# Editing a nanobody against an HPr domain from Bacillus taeanensis

The surface that the binder covers is mostly helical, with nonpolar side chains lying among polar and charged ones. It belongs to an HPr domain-containing protein from Bacillus taeanensis, and the sequence shown may be just one domain of that protein. The binder is a 116-residue nanobody.

Target sequence: MVYPKFKEEIKMKLEKHFVISEGFYTNRVFDFITLSKSVTSTITFYKDNMKANGKDMVRMMSLFLIVKKGDLISITAEGPNADAVLEEIITL

Starting binder: QVQLVESGGGLVQPGGRLRLSCAASGFTSSIVFMQWYRQSPGTERELVAAIMIDDGSTDYGDSVKGRFTISRDNAKTTVYLEMNSLKPEDTATYYCSALTREPLYWGRGTQVTVSS

Co-folded model of the target and the binder:
């Protein structure tokens, strides 16, 4: 196993999707913002024609104010630990 | 009981200034975000400004960036919206809201009118 000095410096862009479930509450947007602010990766949320940087509190709240059960949310992450960050977001 | 009370609205000339206040009381859960949004008749709600209570970080809607400032008073659980260089298009009812780990809470709003 090669020790991953290069991996720590490589920026990655990954994408995942989730569908809004019956258990979704608007206050979960707070957890998305908090996580986005806690990492160095760039996290972007998409719904229909709208997008929001996860660190942008106003854009994030605007995107999630009208979310309902069944809506598809797409998320991209770019930067270090992008894979782990996306997995954590999906489990929120 | 939980309350959010907005104040400080009024009539002001273009280019003028106003300071809105939102006082929170009765909350049993910690407030995490407080934010201002606005709505004019016949339009959708527009998020104006938000502040994360713990670290004080802020963000603004594009139409007000550079002109409005949100701030907080941690000792009293009050947030403020300083509005400078006001324009007729800033005319709206301004509402504050507070996000906890439970439901989102809304105030009743305060009117801001910008006209000569």
């Amino acid at each position: 196993m090669v020790y991953p000095k290069f991996k720590e410096e490589i920026k990655m862009k990954l994408e995942k999707h989730f569908v809004i479930s019956e258990g979704f509450y608007t206050n979960r947007v707070f957890d998305f913002i908090t996580l986005s602010k806690s990492v160095t990766s760039t996290i972007t949320f998409y719904k229909d024609n709208m997008k929001a940087n996860g660190k942008d509190m106003v854009r994030m709240m605007s995107l999630f104010l009208i979310v309902k059960k069944g809506d598809l949310i797409s998320i991209t992450a770019e930067g270090p630990n992008a894979d782990a960050v996306l997995e954590e977001i999906i489990t929120l | 009981q939980v309350q959010l009370v907005e104040s400080g609205g009024g009539l002001v000339q273009p280019g003028g200034r106003l300071r809105l206040s939102c006082a929170a009381s009765g909350f049993t859960s910690s407030i995490v975000f407080m934010q201002w949004y606005r709505q004019s008749p016949g339009t959708e709600r527009e998020l104006v400004a938000a502040i994360m209570i713990d670290d004080g970080s802020t963000d603004y809607g594009d139409s007000v960036k550079g002109r409005f400032t949100i701030s907080r008073d941690n000792a009293k659980t009050t947030v403020y919206l300083e509005m400078n260089s006001l324009k007729p298009e800033d005319t709206a009812t301004y509402y504050c809201s507070a996000l906890t780990r439970e439901p989102l809470y809304w105030g009743r709003g305060t009117q801001v009118t910008v006209s000569s």

All structures and binding effects here are model predictions, not experimental findings. Numbering runs sequentially along each chain, without an antibody numbering scheme, and CDR1, CDR2 and CDR3 are the nanobody's variable loops.

Each candidate is made by editing the reference, the best binder so far, and is compared with it. The first reference is the starting binder, which has no reliably predicted position on the target.

## F33Y/L99N

Versus the reference, F33Y/L99N is predicted to bind worse. The CDR1 ring gains a hydroxyl, and a CDR3 leucine becomes a polar amide. Neither binder docks convincingly, so there are no dependable contacts to explain the decline. The edits are dropped.

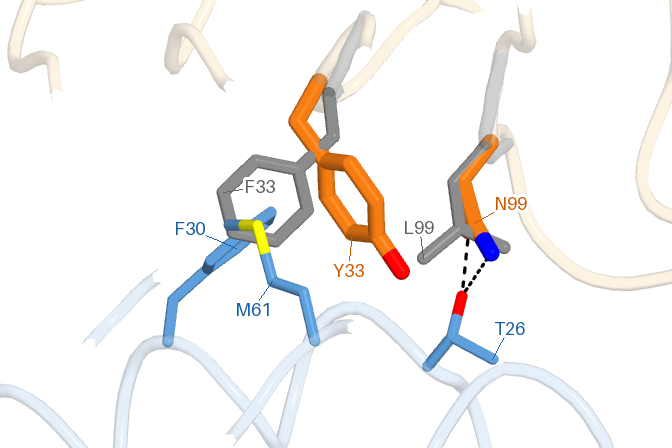
F33Y/L99N near target T26, F30 and M61, with the old binder laid onto the new pose, old side chains in gray, new ones in orange and target residues in blue. Here and below, any dashes link polar atoms that lie close in one sampled model; a bond that most other predictions lack is treated as absent in the text.

## D59I/L99F

The D59I/L99F change hurts predicted binding. It replaces a CDR2 carboxylate with a branched hydrocarbon and puts an aromatic ring in CDR3. Despite the added hydrophobic surface, the binder's placement stays uncertain, and the reference is unchanged.

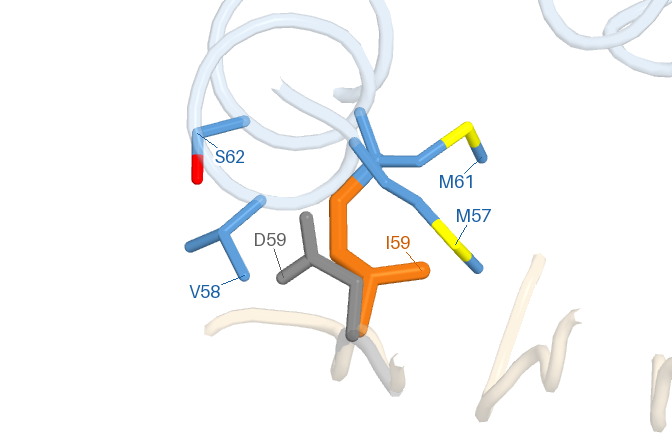
D59I near target M57, V58, M61 and S62, with the old binder laid onto the new pose.

## A50R/I51L

Where A50R/I51L is made, modelled affinity slips. In CDR2, a methyl group gives way to a long, positively charged side chain, and its neighbor shifts its branch point. No trustworthy pose emerges to show which matters, and neither edit is kept.

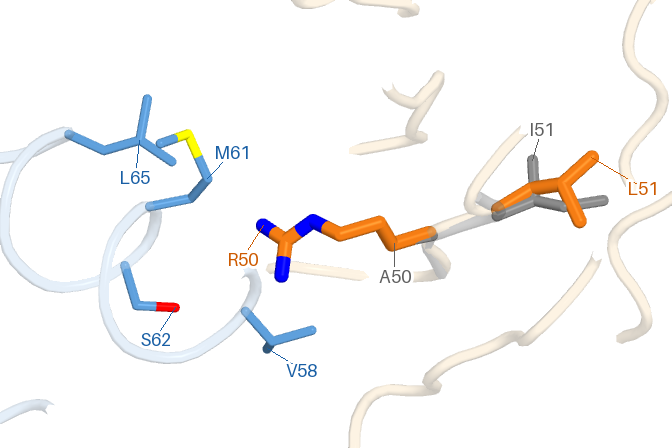
A50R/I51L near target V58, M61, S62 and L65, with the old binder laid onto the new pose.

## A50R/E102L

Carrying A50R/E102L, the binder is expected to bind worse than the reference. The same CDR2 arginine now comes with the loss of a CDR3 acid, making the binder more positive. Docking remains unresolved and the pair is discarded. Arginine is a plausible shared liability of the two A50R candidates, but neither isolates it.

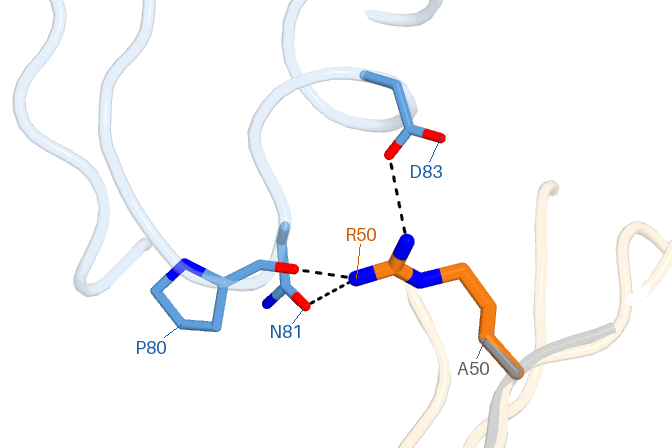
A50R near target P80, N81 and D83, with the old binder laid onto the new pose.

## M52P/D59M

With M52P/D59M on the binder, computed affinity decreases. Both edits lie in CDR2, where proline restricts the backbone and methionine replaces a negative charge with a flexible, nonpolar chain. Without a credible interface, the cause stays open. The starting binder remains the reference.

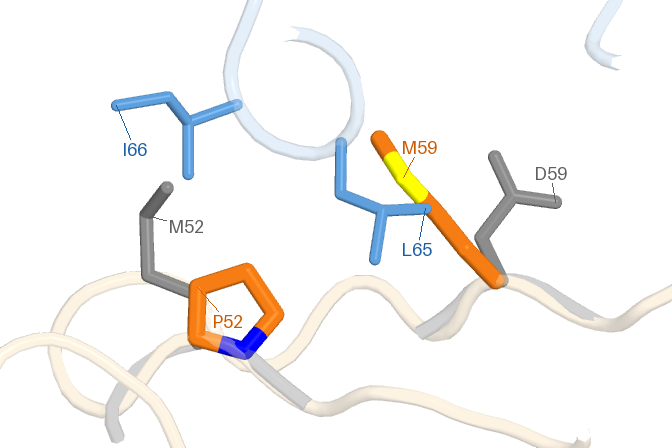
M52P/D59M near target L65 and I66, with the old binder laid onto the new pose.

## F33L/D55S

For F33L/D55S, predicted binding deteriorates. The CDR1 ring becomes a smaller aliphatic side chain, and a CDR2 acid becomes a neutral serine. The binder again finds no well-defined position, so the edits cannot be judged separately and both are set aside.

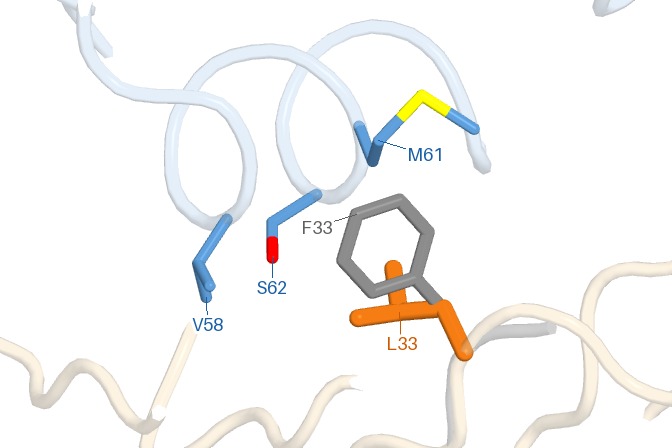
F33L near target V58, M61 and S62, with the old binder laid onto the new pose.

## F33W/I51L

Against the reference, F33W/I51L binds worse in the prediction. Tryptophan enlarges the CDR1 ring, while the CDR2 edit changes shape without changing size. The extra aromatic area yields no reliable contacts, and the candidate is dropped.

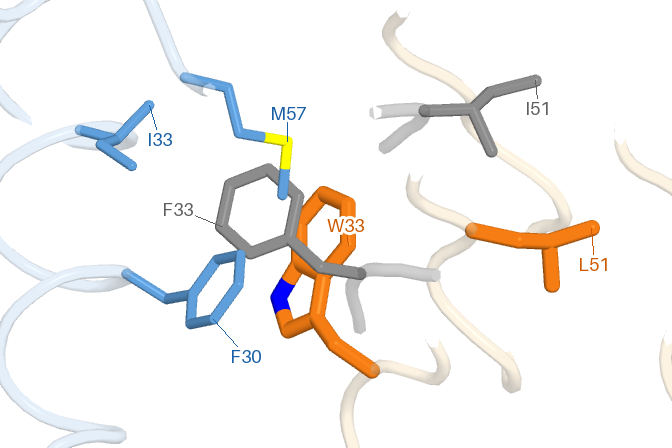
F33W/I51L near target F30, I33 and M57.

## L99Y/R101Y

The L99Y/R101Y change hurts modelled binding. CDR3 gains two tyrosines and loses a positive charge. Tyrosine is common in antibody interfaces because it can both pack and hydrogen bond, but here the pose stays too uncertain to interpret. The reference stands.

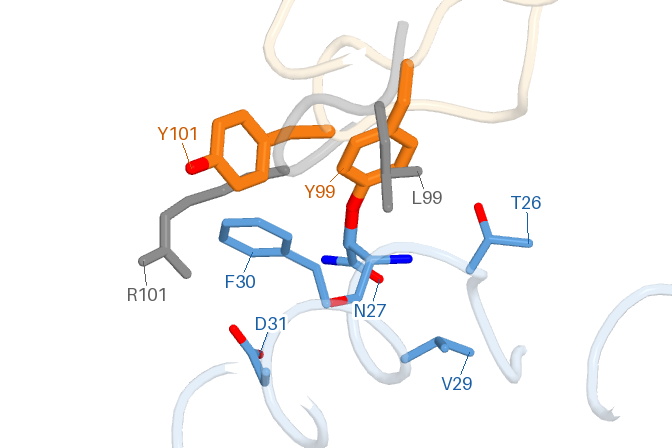
L99Y/R101Y near target T26, N27, V29, F30 and D31.

## V32L/F33L

Where V32L/F33L is made, predicted affinity climbs sharply. The binder now adopts a credible pose. In CDR1, L32 rests against target F30, and L33 lies against target F30, M57 and M61. Leucines plausibly suit this patch because they can cover an aromatic ring and nestle among flexible methionines without burying polar groups.

F33L brought no gain alongside D55S, so the benefit may need V32L or the two leucines together. Both carry forward in the new reference.

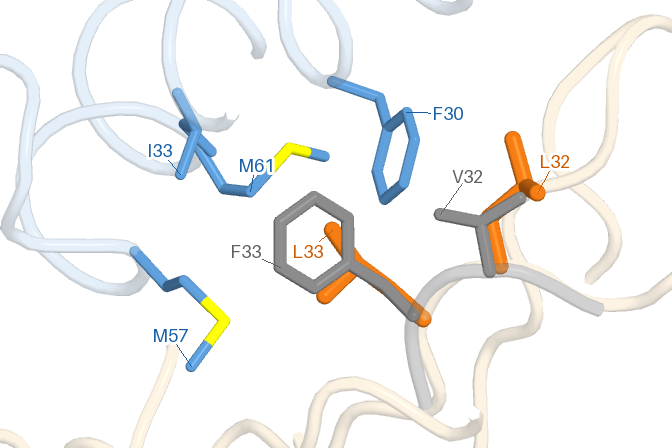
V32L/F33L near target F30, I33, M57 and M61.

## A50V/P103S

Carrying A50V/P103S, the binder is predicted to bind better than the reference. In CDR2, A50 only grazes target M57 and V58, whereas V50 sits firmly against M57. In CDR3, P103 has no lasting contact and S103 just brushes target F24. Elsewhere, binder M52 gains packing with target I33, and binder D59 forms a hydrogen bond to the backbone of target V58.

Valine may fill a small nonpolar gap, though releasing the proline's constraint on CDR3 could also contribute. The pair is kept, and this candidate becomes the reference.

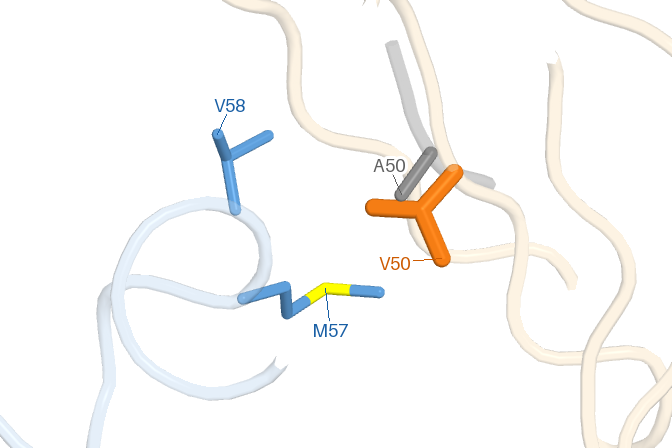
A50V near target M57 and V58.

## L33Y/I51P

With L33Y/I51P on the binder, computed affinity decreases greatly. In the reference, L33 contacts target M61, while I51 makes no consistent contact. After the edits, the pose is no longer reliable. Tyrosine may be too bulky for the leucine's place, or proline may distort the strand leading into CDR2. Neither is retained.

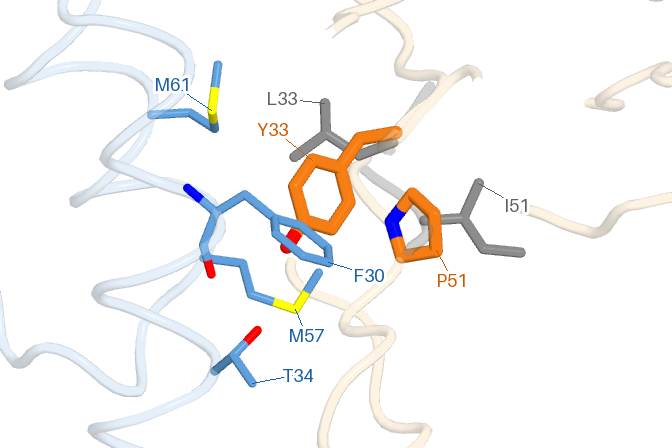
L33Y/I51P near target F30, T34, M57 and M61, with the variant laid onto the earlier design's pose.

## M52A/S57D

For M52A/S57D, predicted binding deteriorates severely. In the reference's CDR2, M52 spans target F30, I33 and M57, and S57 hydrogen bonds to target K37. After the edits, the pose shifts and A52 merely skims target V58. Binder D57 lies against V58 and forms a salt bridge with target R59, but also approaches the like-charged target D56.

Binder L33 picks up target M57, V50 moves from M57 to V58, and framework L47 trades V58 and M61 for S62. The new salt bridge appears to be poor compensation for the lost methionine packing and hydrogen bond. The reference is unchanged.

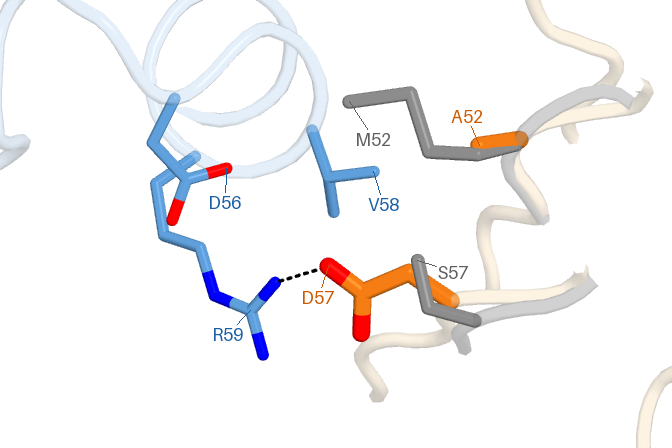
M52A/S57D near target D56, V58 and R59, with the old binder laid onto the new pose.

## V50L/E102W

Versus the reference, V50L/E102W is expected to bind far worse. Beforehand, V50 in CDR2 meets target M57, and E102 in CDR3 lightly touches target F24. With both side chains enlarged, the binder loses its defined placement. Leucine may overfill a space that suits valine, which would also fit the A50R results, but tryptophan could be responsible. Both edits are dropped.

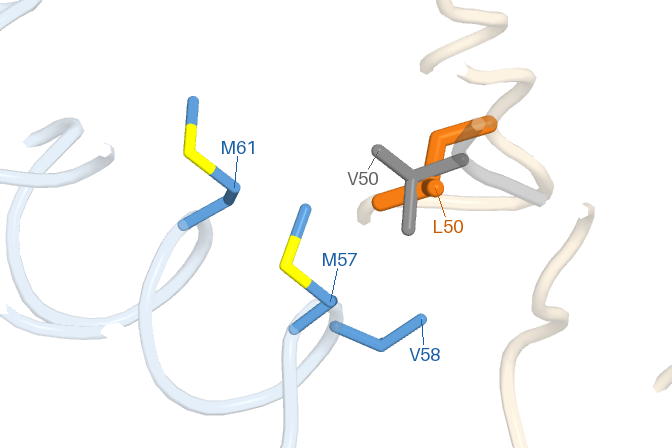
V50L near target M57, V58 and M61.

## Q35M

The Q35M change helps predicted binding. At the end of CDR1, Q35 makes only glancing contact with target M61, whereas M35 packs against it. Binder L33 also regains contact with target F30, while binder M52 loses target I33.

As a lone edit, Q35M earns the credit. Methionine has about the reach of glutamine without the polar amide, and so probably makes a better neighbor for another methionine. This candidate becomes the reference.

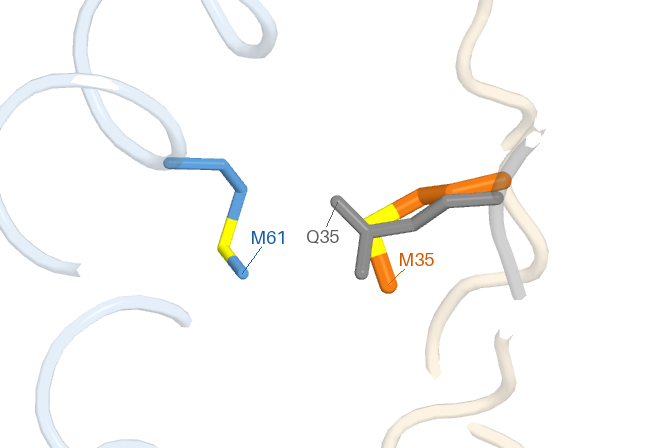
Q35M near target M61.

## L32I

Where L32I is made, modelled affinity drops steeply. Both leucine and isoleucine contact target F30 from CDR1. Elsewhere, binder R101 gains packing with target N27, and binder M52 loses target M57.

These contacts do not fully explain so large a fall. Isoleucine, like the original valine, branches next to the backbone, which may alter the loop or the fit against the ring. L32 stays.

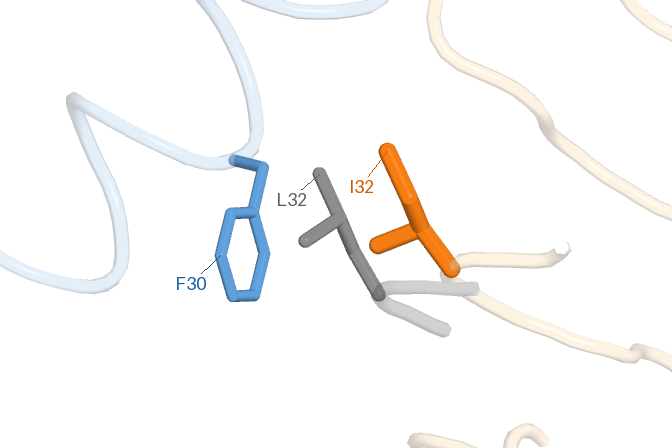
L32I near target F30.

## L33G/L99I

Carrying L33G/L99I, the binder is predicted to bind worse than the reference. In CDR1, L33 covers target F30 and M61, while G33 keeps only a faint touch on F30. In CDR3, L99 meets target N27, and I99 extends that contact to T26 and F30. Binder V50 also reaches F30.

The added contacts seem not to make up for removing a central side chain and loosening the CDR1 backbone, although the edits are not separated. Neither is kept.

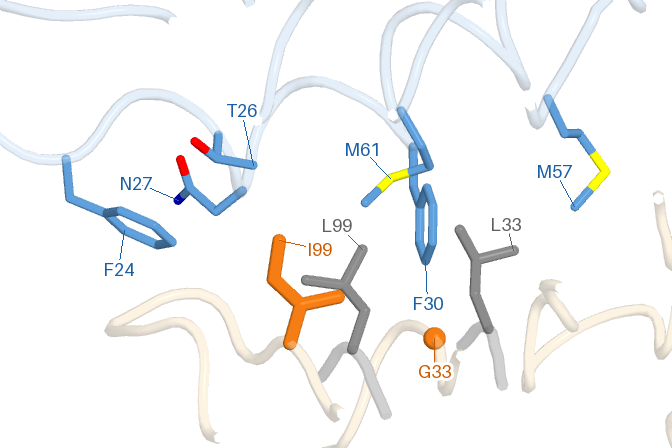
L33G/L99I near target F24, T26, N27, F30, M57 and M61.

## The resulting binder

The best design overall is the Q35M candidate, which carries V32L/F33L/Q35M/A50V/P103S. It is predicted to bind far better than the starting binder, with moderate confidence in its interface.

Final binder: QVQLVESGGGLVQPGGRLRLSCAASGFTSSILLMMWYRQSPGTERELVAVIMIDDGSTDYGDSVKGRFTISRDNAKTTVYLEMNSLKPEDTATYYCSALTRESLYWGRGTQVTVSS

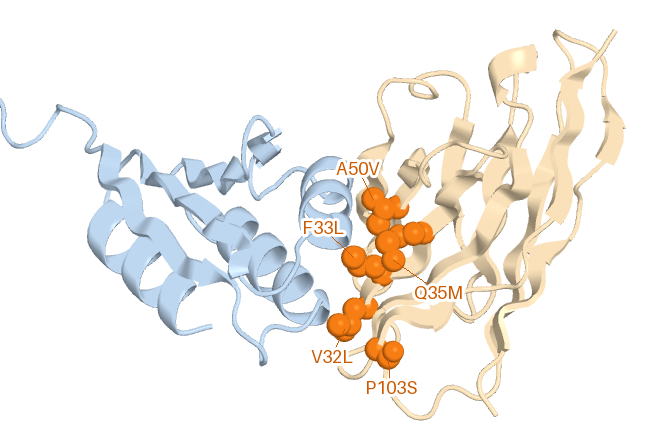
The whole final complex, with the target in pale blue, the binder in pale orange and side chains that differ from the start as orange spheres.

## What this target wants from a binder

The predictions favor closely fitted, nonaromatic hydrophobic side chains over target F30, M57 and M61. Binder L32 and L33 cover F30, L33 and M35 meet M61, and V50 meets M57, while the long M52 reaches F30, K37 and M57. The framework extends this cover, with L47 on target V58 and M61 and Y37 on target L65. Single edits support leucine over isoleucine at binder position 32 and methionine over glutamine at 35. The other preferences rest on paired edits or modelled contacts.

Around that patch, the models favor keeping polar partners. Binder S57 hydrogen bonds to target K37. Binder D59 hydrogen bonds to the backbone of target M57 and V58, despite lying close to target D56. Framework D62 forms a salt bridge with target R59. In CDR3, L99 rests on target N27, while R101 makes a backbone hydrogen bond with N27 and a salt bridge with target D31.

On the binder, the predictions argue against isoleucine at 32 and, less directly, against aromatic rings or glycine at 33, leucine or arginine at 50, proline at 51 or 52, and alanine at 52 combined with an acid at 57. They favor side chains of the right shape and size over added bulk or an extra salt bridge.